User: The target is a protein-tyrosine-phosphatase from Verrucomicrobiota, possibly one domain of it: MSATHKVLFVCTGNTCRSPMAEALFRDAVEDREEFEVASAGVAAYPGSPISGESAAILMERGIESGAFRSQPVTEELLDWATHVFAMTGGHLAALLAEWPEYEDKFYLMCEFVELPGRGIGADVPDPIGMGKRAYEQVAGTFDRAIPTLIALIDQTS

The starting design is an 84-residue minibinder: SAFLDRLRDRVIARVRDEADREAIREFMRAFREFLAATGEEGSSPEEFIKLAFKFWKELLRSGEGRKYRLVLRLLTVEALKMAQ

In silico complex, binder last:
């Protein structure tokens, strides 16, 4: 059975932010067969495992990530996707510059989310090299954003 | 509809930049024309979100949609709040 909602999360390397978003989103919709979820990077090498820090956050939530392998954004993935959520304005700009024909699929992760002290449409900060707390804050941002993304997808389908 | 007037007015009240306020008014006028042409109502937050995104994607395909990205963001956030 083919899913009607095909969600792609995008960051740079597809090892820290977007794999965490993918895993958390998939967990949130696990009983909903209409969803498929993936992630990719605008500058990713294929085949890298998820970062240890992201894996640790996911493990604390009972989510295994050992099978994850990174991938670059490709035309095939963009054809597959119904919704593409970029972690930052820079990632969104990169997608628009390379694949302008897919513009109607591109959103910011937090585009429709108001975050305390950060407003609407805030970037998901890069946690690389910033320690476990930075990864926990990224996970917390995803916790606030994911319910809104699900509601938006449901309303616009 | 009364809902669309309330939504527009609530968003405009929070926007300080006059160019952004005018873009909100312009989008809402064009959106109402879209609703009239298709026989749709847009009378609830849920109906608004569904139909406004449909309209915006049509505008993107015609090359007119990019200027309304901020507008759609602001209206959608407010509509989601009004649905709660």
């Amino acid at each position: 059975m083919s899913a009607t909602h095909k969600v792609l999360f995008v960051c740079t390397g597809n090892t820290c932010r977007s794999p965490m978003a993918e895993a958390l989103f998939r967990d949130a919709v696990e009983d909903r067969e209409e969803f498929e979820v993936a992630s990719a990077g605008v500058a990713a090498y294929p085949g890298s495992p998820i970062s240890g820090e992201s894996a640790a956050i996911l493990m604390e939530r009972g989510i295994e990530s050992g099978a994850f392998r990174s991938q670059p954004v490709t035309e095939e993935l963009l054809d597959w996707a119904t919704h593409v959520f970029a972690m930052t304005g820079g990632h969104l700009a990169a997608l628009l510059a390379e694949w302008p024909e897919y513009e109607d699929k591109f959103y910011l992760m937090c585009e429709f989310v108001e975050l305390p002290g950060r407003g609407i449409g805030a970037d998901v900060p890069d946690p690389i090299g910033m320690g476990k707390r930075a990864y926990e804050q990224v996970a917390g941002t995803f916790d606030r954003a994911i319910p809104t993304l699900i509601a938006l997808i449901d309303q616009t389908s | 509809s009364a809902f669309l007037d309330r939504l527009r007015d609530r968003v405009i009240a929070r926007v300080r930049d006059e160019a952004d306020r005018e873009a909100i008014r312009e989008f809402m006028r064009a959106f109402r024309e879209f609703l009239a042409a298709t026989g749709e109502e847009g009378s609830s937050p849920e109906e608004f979100i569904k139909l406004a995104f449909k309209f915006w994607k049509e505008l993107l395909r015609s090359g007119e949609g990019r200027k309304y990205r901020l507008v759609l963001r602001l209206l959608t956030v407010e509509a989601l709040k009004m649905a709660q």

Where do they meet?

Advisor: The binder's third and fourth helices lie against target residues that include hydrophobic Tyr107, Phe112, Ile120 and Leu152, polar Gln155 and Thr156, and acidic Glu103, Asp104, Glu111 and Glu114. All structures and binding outcomes here are computed, and none has been measured.

User: Binder Leu60, in helix 3, rests against the target's Glu103 and Asp104. Is predicted binding gained or reduced with Leu60Asn?

Advisor: Reduced. Asn60 makes no lasting contact, and the binder's Lys57 and Arg61 lose hold of Asp104, although its Arg14 gains a salt bridge to target Glu114. Leucine's nonpolar bulk probably steadies this edge of the interface. The starting design stays.

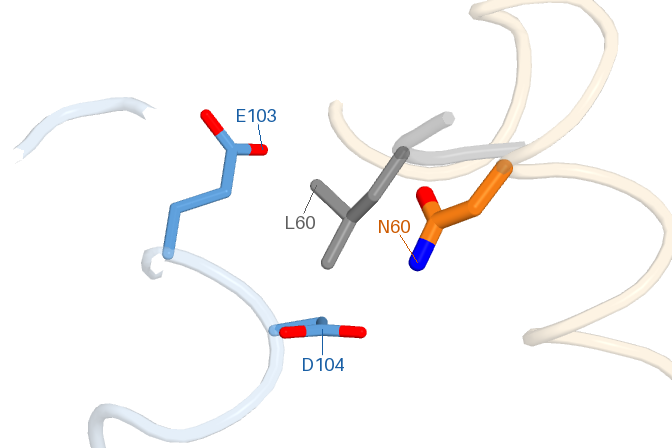
Leu60Asn beside target Glu103 and Asp104, with the old side chain gray, the new one orange and target residues blue. These views use one predicted model apiece and draw its polar contacts as dashes; a bond that most other predictions lack is treated as absent in the text.

User: Binder Ile49, in helix 3, leans on target Gln155. Would Ile49Gln be considered an affinity-maturing change?

Advisor: No, it sharply erodes predicted affinity, and the mutant cannot be placed reliably on the target. Isoleucine may supply nonpolar packing, against the target or within the binder, that glutamine cannot.

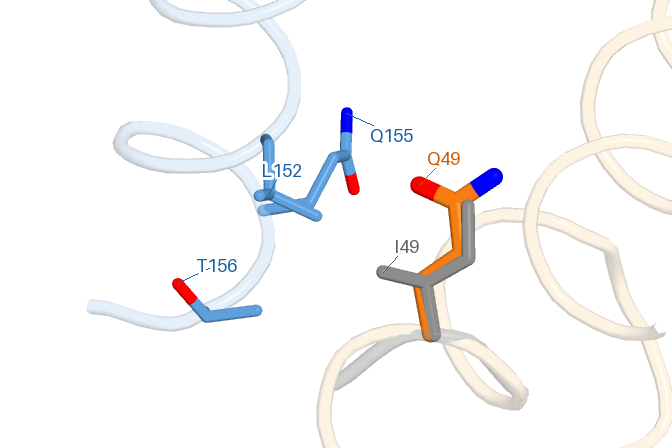
Ile49Gln overlaid near target Leu152, Gln155 and Thr156.

User: In binder helix 4, Arg69 hydrogen-bonds to the target's Phe106 backbone and forms a salt bridge with Glu111, while Thr76 sits against target Phe112. Any binding benefit from Arg69Met + Thr76Glu?

Advisor: None. The pair is a large predicted liability, leaving no dependable binding arrangement. Methionine cannot make arginine's polar bonds, and glutamate brings charge to an aromatic surface, but this mutant cannot separate the two effects.

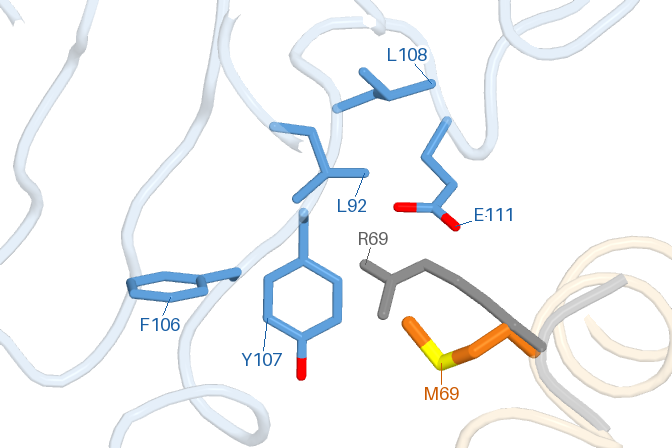
Arg69Met overlaid near target Phe106, Tyr107 and Glu111.

User: If Arg69Pro alone were made, at that same link to Phe106 and Glu111, would binding suffer?

Advisor: Yes, predicted binding would suffer badly, and the complex becomes uncertain. Proline can form neither of those bonds and probably also distorts helix 4.

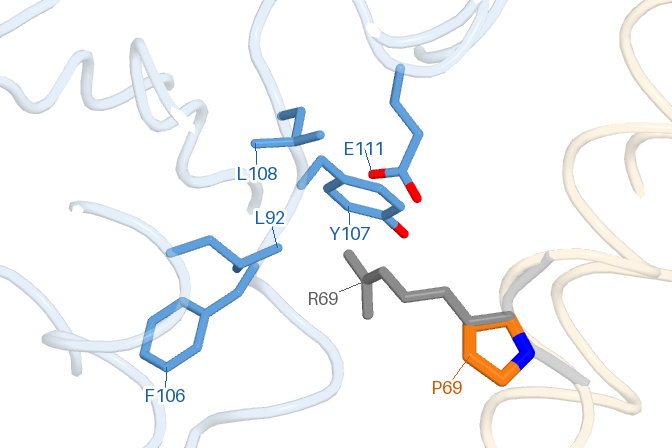
Arg69Pro overlaid near target Phe106, Tyr107 and Glu111.

User: Binder Leu80, in helix 4, only grazes target Phe112 and Thr148. Is the Leu80Phe mutant predicted to bind more strongly?

Advisor: Yes, it appears to bind more strongly. Phe80 settles against the target's Phe112, Thr148, Ala151 and Leu152. The larger ring likely fills a mostly nonpolar patch that leucine hardly reaches. This becomes the best design so far.

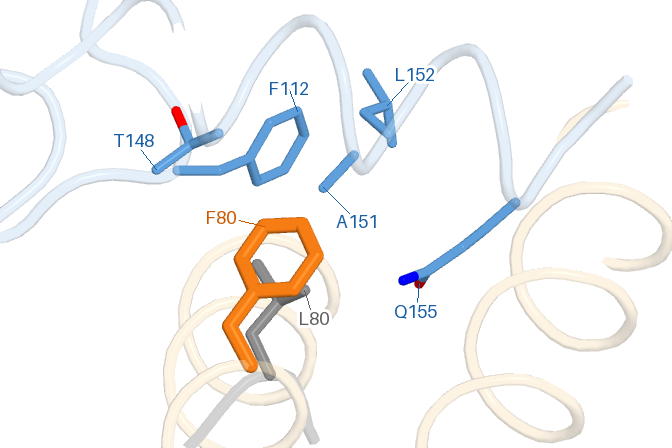
Leu80Phe beside target Phe112, Thr148, Ala151 and Leu152.

User: Binder Gly42 lies in a loop and has no regular contact with the target. Classify the effect of Gly42Ala on binding as increased, decreased or unchanged.

Advisor: Essentially unchanged, by prediction. Ala42 also stays clear of the target, so its methyl group presumably matters little. The best design so far keeps glycine.

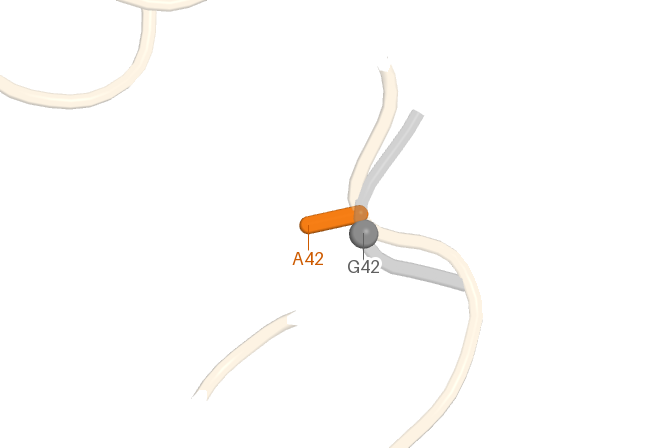
Gly42Ala, with no target residue close enough to be drawn.

User: Binder Lys50, in helix 3, just brushes target Gln155. Is predicted binding gained or reduced with Lys50Leu?

Advisor: Gained. Leu50 lies against Gln155, while the binder's Ile49 leaves it. Binder Phe53 trades target Tyr107 and Thr156 for Ala151 and Gln155, and binder Trp56 gains a hydrogen bond to Tyr107. Leucine probably covers the carbon portion of Gln155 well, helping seat the helix. Leu50 joins Phe80 in the best design so far.

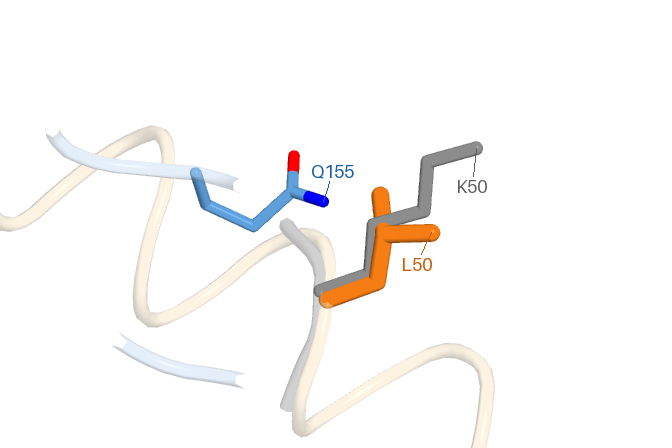
Lys50Leu overlaid beside target Gln155.

User: Binder Lys81, in helix 4, forms a salt bridge with target Glu114, and Gly42 still touches nothing on the target. Would Gly42Ala + Lys81Glu mature affinity?

Advisor: Yes, predicted affinity improves. Ala42 remains away from the target, Glu81 only skims Glu114, and binder Val77 now nestles against Glu114. Gly42Ala was neutral alone in an earlier design, so Lys81Glu is the likelier cause, though the contacts do not readily explain why giving up a salt bridge helps. Both substitutions are carried forward.

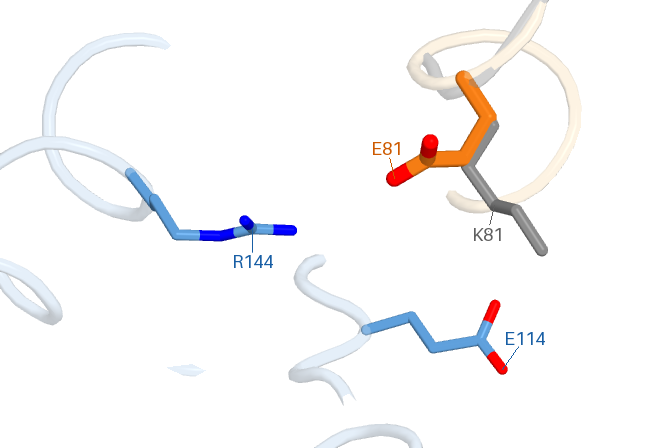
Lys81Glu near target Glu114 and Arg144.

User: Binder Leu50 now rests on target Gln155. Any binding benefit from reverting it with Leu50Lys?

Advisor: None. It is a large liability in the prediction. Lys50 makes only glancing contact with Gln155, and binder Val77 loses target Glu114. This supports the idea that a compact nonpolar side chain suits the position better than a flexible, charged one. Leucine stays.

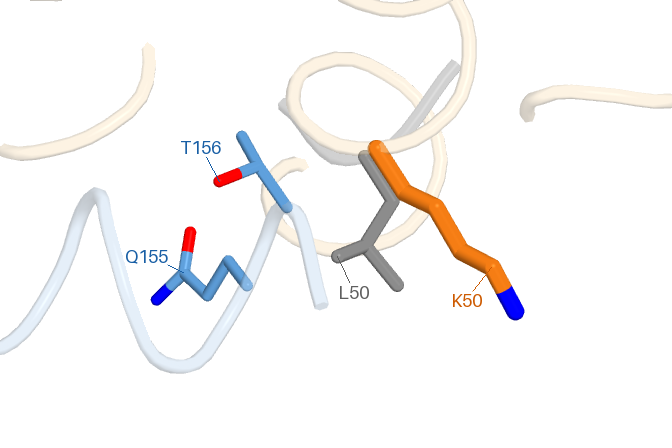
Leu50Lys overlaid near target Gln155 and Thr156.

User: Binder Arg69 now lies along target Tyr107 as well as bonding to Phe106 and Glu111. If Arg69Asn were made, would binding suffer?

Advisor: Yes, it is expected to suffer greatly, and no trustworthy complex emerges. Asparagine can donate hydrogen bonds without proline's strain on a helix, but it is short and neutral. The position seems to need arginine's reach and charge.

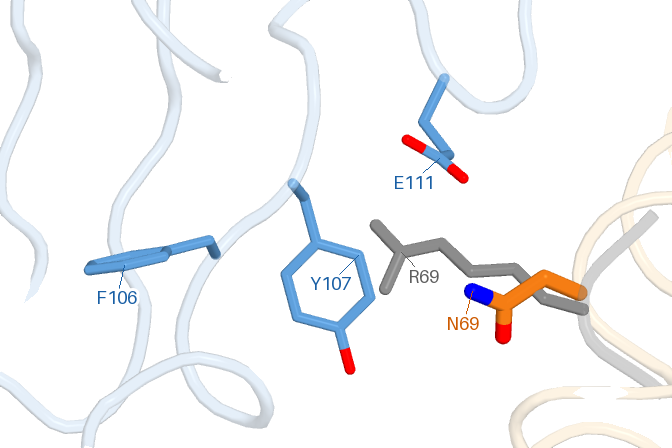
Arg69Asn overlaid near target Phe106, Tyr107 and Glu111.

User: Binder Lys54, in helix 3, has only a faint contact with target Gln155. Is Lys54Glu predicted to bind more strongly?

Advisor: No, it appears to bind far more weakly, with no well-defined placement. Such a light contact does not explain the loss. One possibility is that negative charge here is unwelcome beside a largely acidic site.

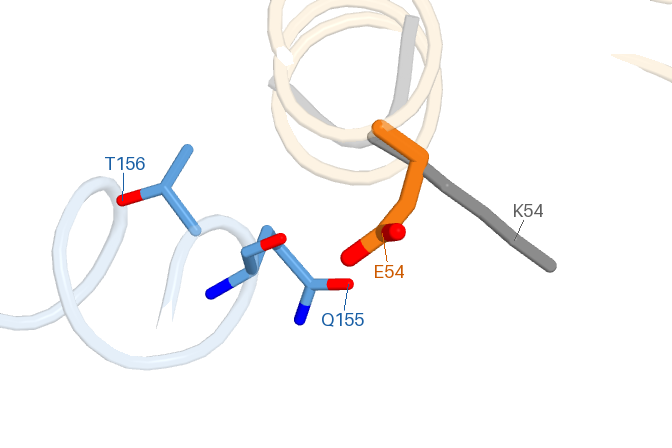
Lys54Glu overlaid near target Gln155 and Thr156.

User: Binder Phe53, in helix 3, presses against target Phe112, Ala151, Leu152 and Gln155. How would you classify the effect of Phe53Trp on binding?

Advisor: Decreased, according to the prediction. The binder shifts, and Trp53 keeps Phe112 and Leu152 but exchanges Ala151 and Gln155 for Tyr107 and Thr156. Binder Leu50 slides from Gln155 to Thr156, and Trp56 loses its hydrogen bond to Tyr107. The bigger ring probably cannot fit without displacing the helix.

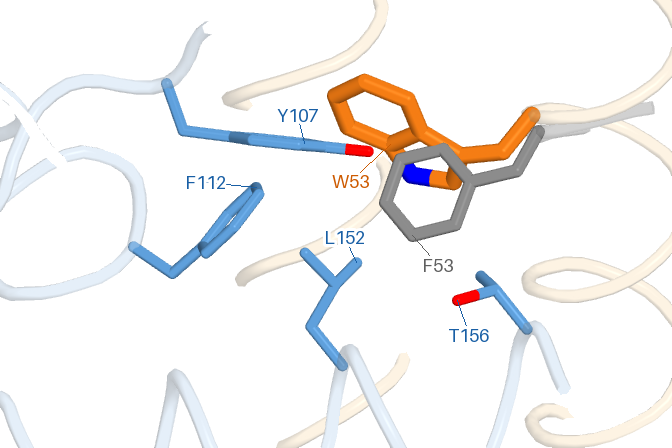
Phe53Trp overlaid among target Tyr107, Phe112, Leu152 and Thr156.

User: Binder Ala19, in helix 2, makes no steady contact with the target, while Leu50 covers target Gln155. Is predicted binding gained or reduced with Ala19Gly + Leu50Lys?

Advisor: Reduced. Gly19 stays off the target, and this time Lys50 does lie against Gln155, so contact alone seems insufficient. The direction matches Leu50Lys by itself, but the contacts leave unclear what Ala19Gly contributes. Neither is kept.

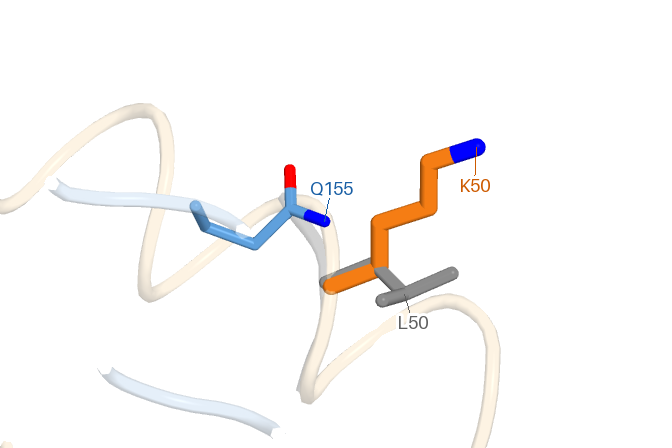
Leu50Lys beside target Gln155.

User: Take binder Phe53 again, on target Phe112, Ala151, Leu152 and Gln155. Would Phe53Leu be an affinity-maturing change?

Advisor: No, predicted affinity falls steeply, and the binder has no convincing position on the target. Leucine is hydrophobic but probably too small to span these residues. Taken with the tryptophan mutant, this suggests that size and shape both matter.

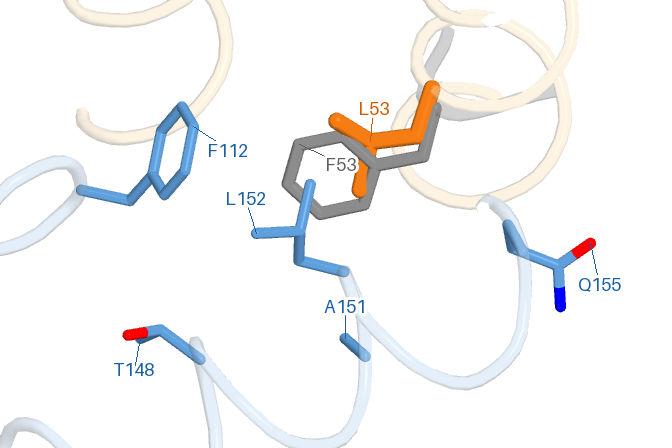
Phe53Leu overlaid near target Phe112, Ala151, Leu152 and Gln155.

User: Any binding benefit from Leu50Ala, where the binder's leucine meets target Gln155?

Advisor: None. It is a predicted liability. Ala50 still reaches Gln155, but a methyl group likely buries less surface. With the lysine mutants, this points to a need for both nonpolar character and some bulk.

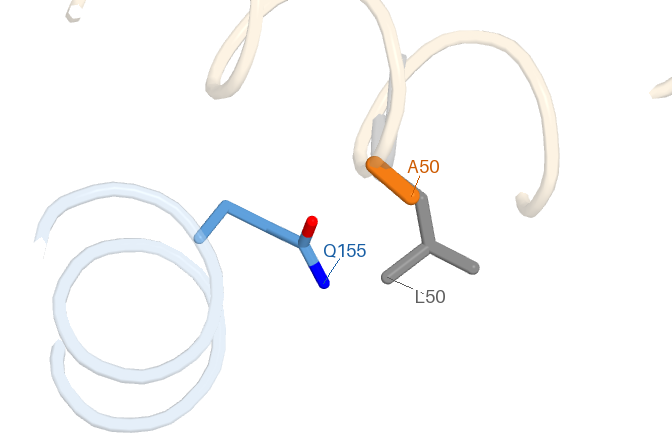
Leu50Ala beside target Gln155.

User: Binder Arg66, in helix 4, forms a salt bridge with target Glu103. If Arg66Leu were made, would binding suffer?

Advisor: Yes, modelled binding would suffer severely, and the binder's placement becomes doubtful. Leucine cannot pair with Glu103, and a nonpolar group is probably a poor neighbour for this acidic edge.

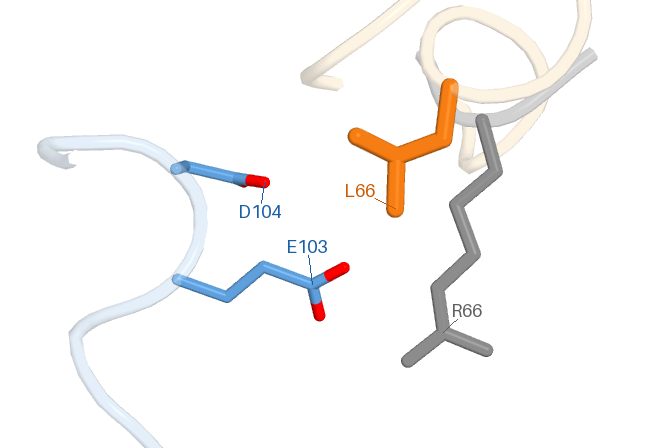
Arg66Leu overlaid near target Glu103 and Asp104.

User: Which design comes out best overall?

Advisor: The one carrying Gly42Ala + Lys50Leu + Leu80Phe + Lys81Glu. It is predicted to bind far better than the starting design, with a confidently modelled interface: SAFLDRLRDRVIARVRDEADREAIREFMRAFREFLAATGEEASSPEEFILLAFKFWKELLRSGEGRKYRLVLRLLTVEAFEMAQ

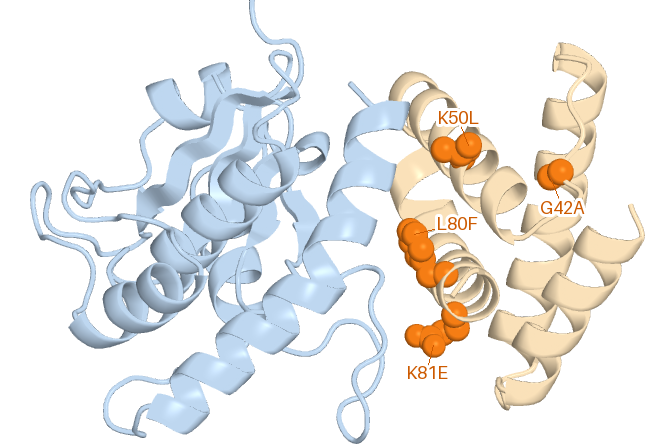
The whole final complex, with the target pale blue, the binder pale orange and side chains that differ from the start as orange spheres.

User: What does this target want from a binder?

Advisor: The predictions favor well-fitted nonpolar packing around the target's Phe112, Ala151, Leu152 and Gln155. On the binder, that means phenylalanine at 53 and 80 and leucine at 50, with Leu72 and Val77 also meeting Phe112 and Trp56 hydrogen-bonding to Tyr107. Ile49 and Leu60 are favored over the polar replacements tried.

They also favor long, positive side chains facing the acidic residues: binder Arg66 at target Glu103, and Arg69 at Glu111 and the Phe106 backbone. Binder Arg73 and Arg14 add salt bridges to Glu111 and Glu114, though neither is tested by substitution. Not every charge pair seems necessary, since the best design gives up the one at Lys81.

The changes they argue against are replacing Arg66 or Arg69, making position 53 larger or smaller, putting lysine or alanine at 50, and placing an acid at 54.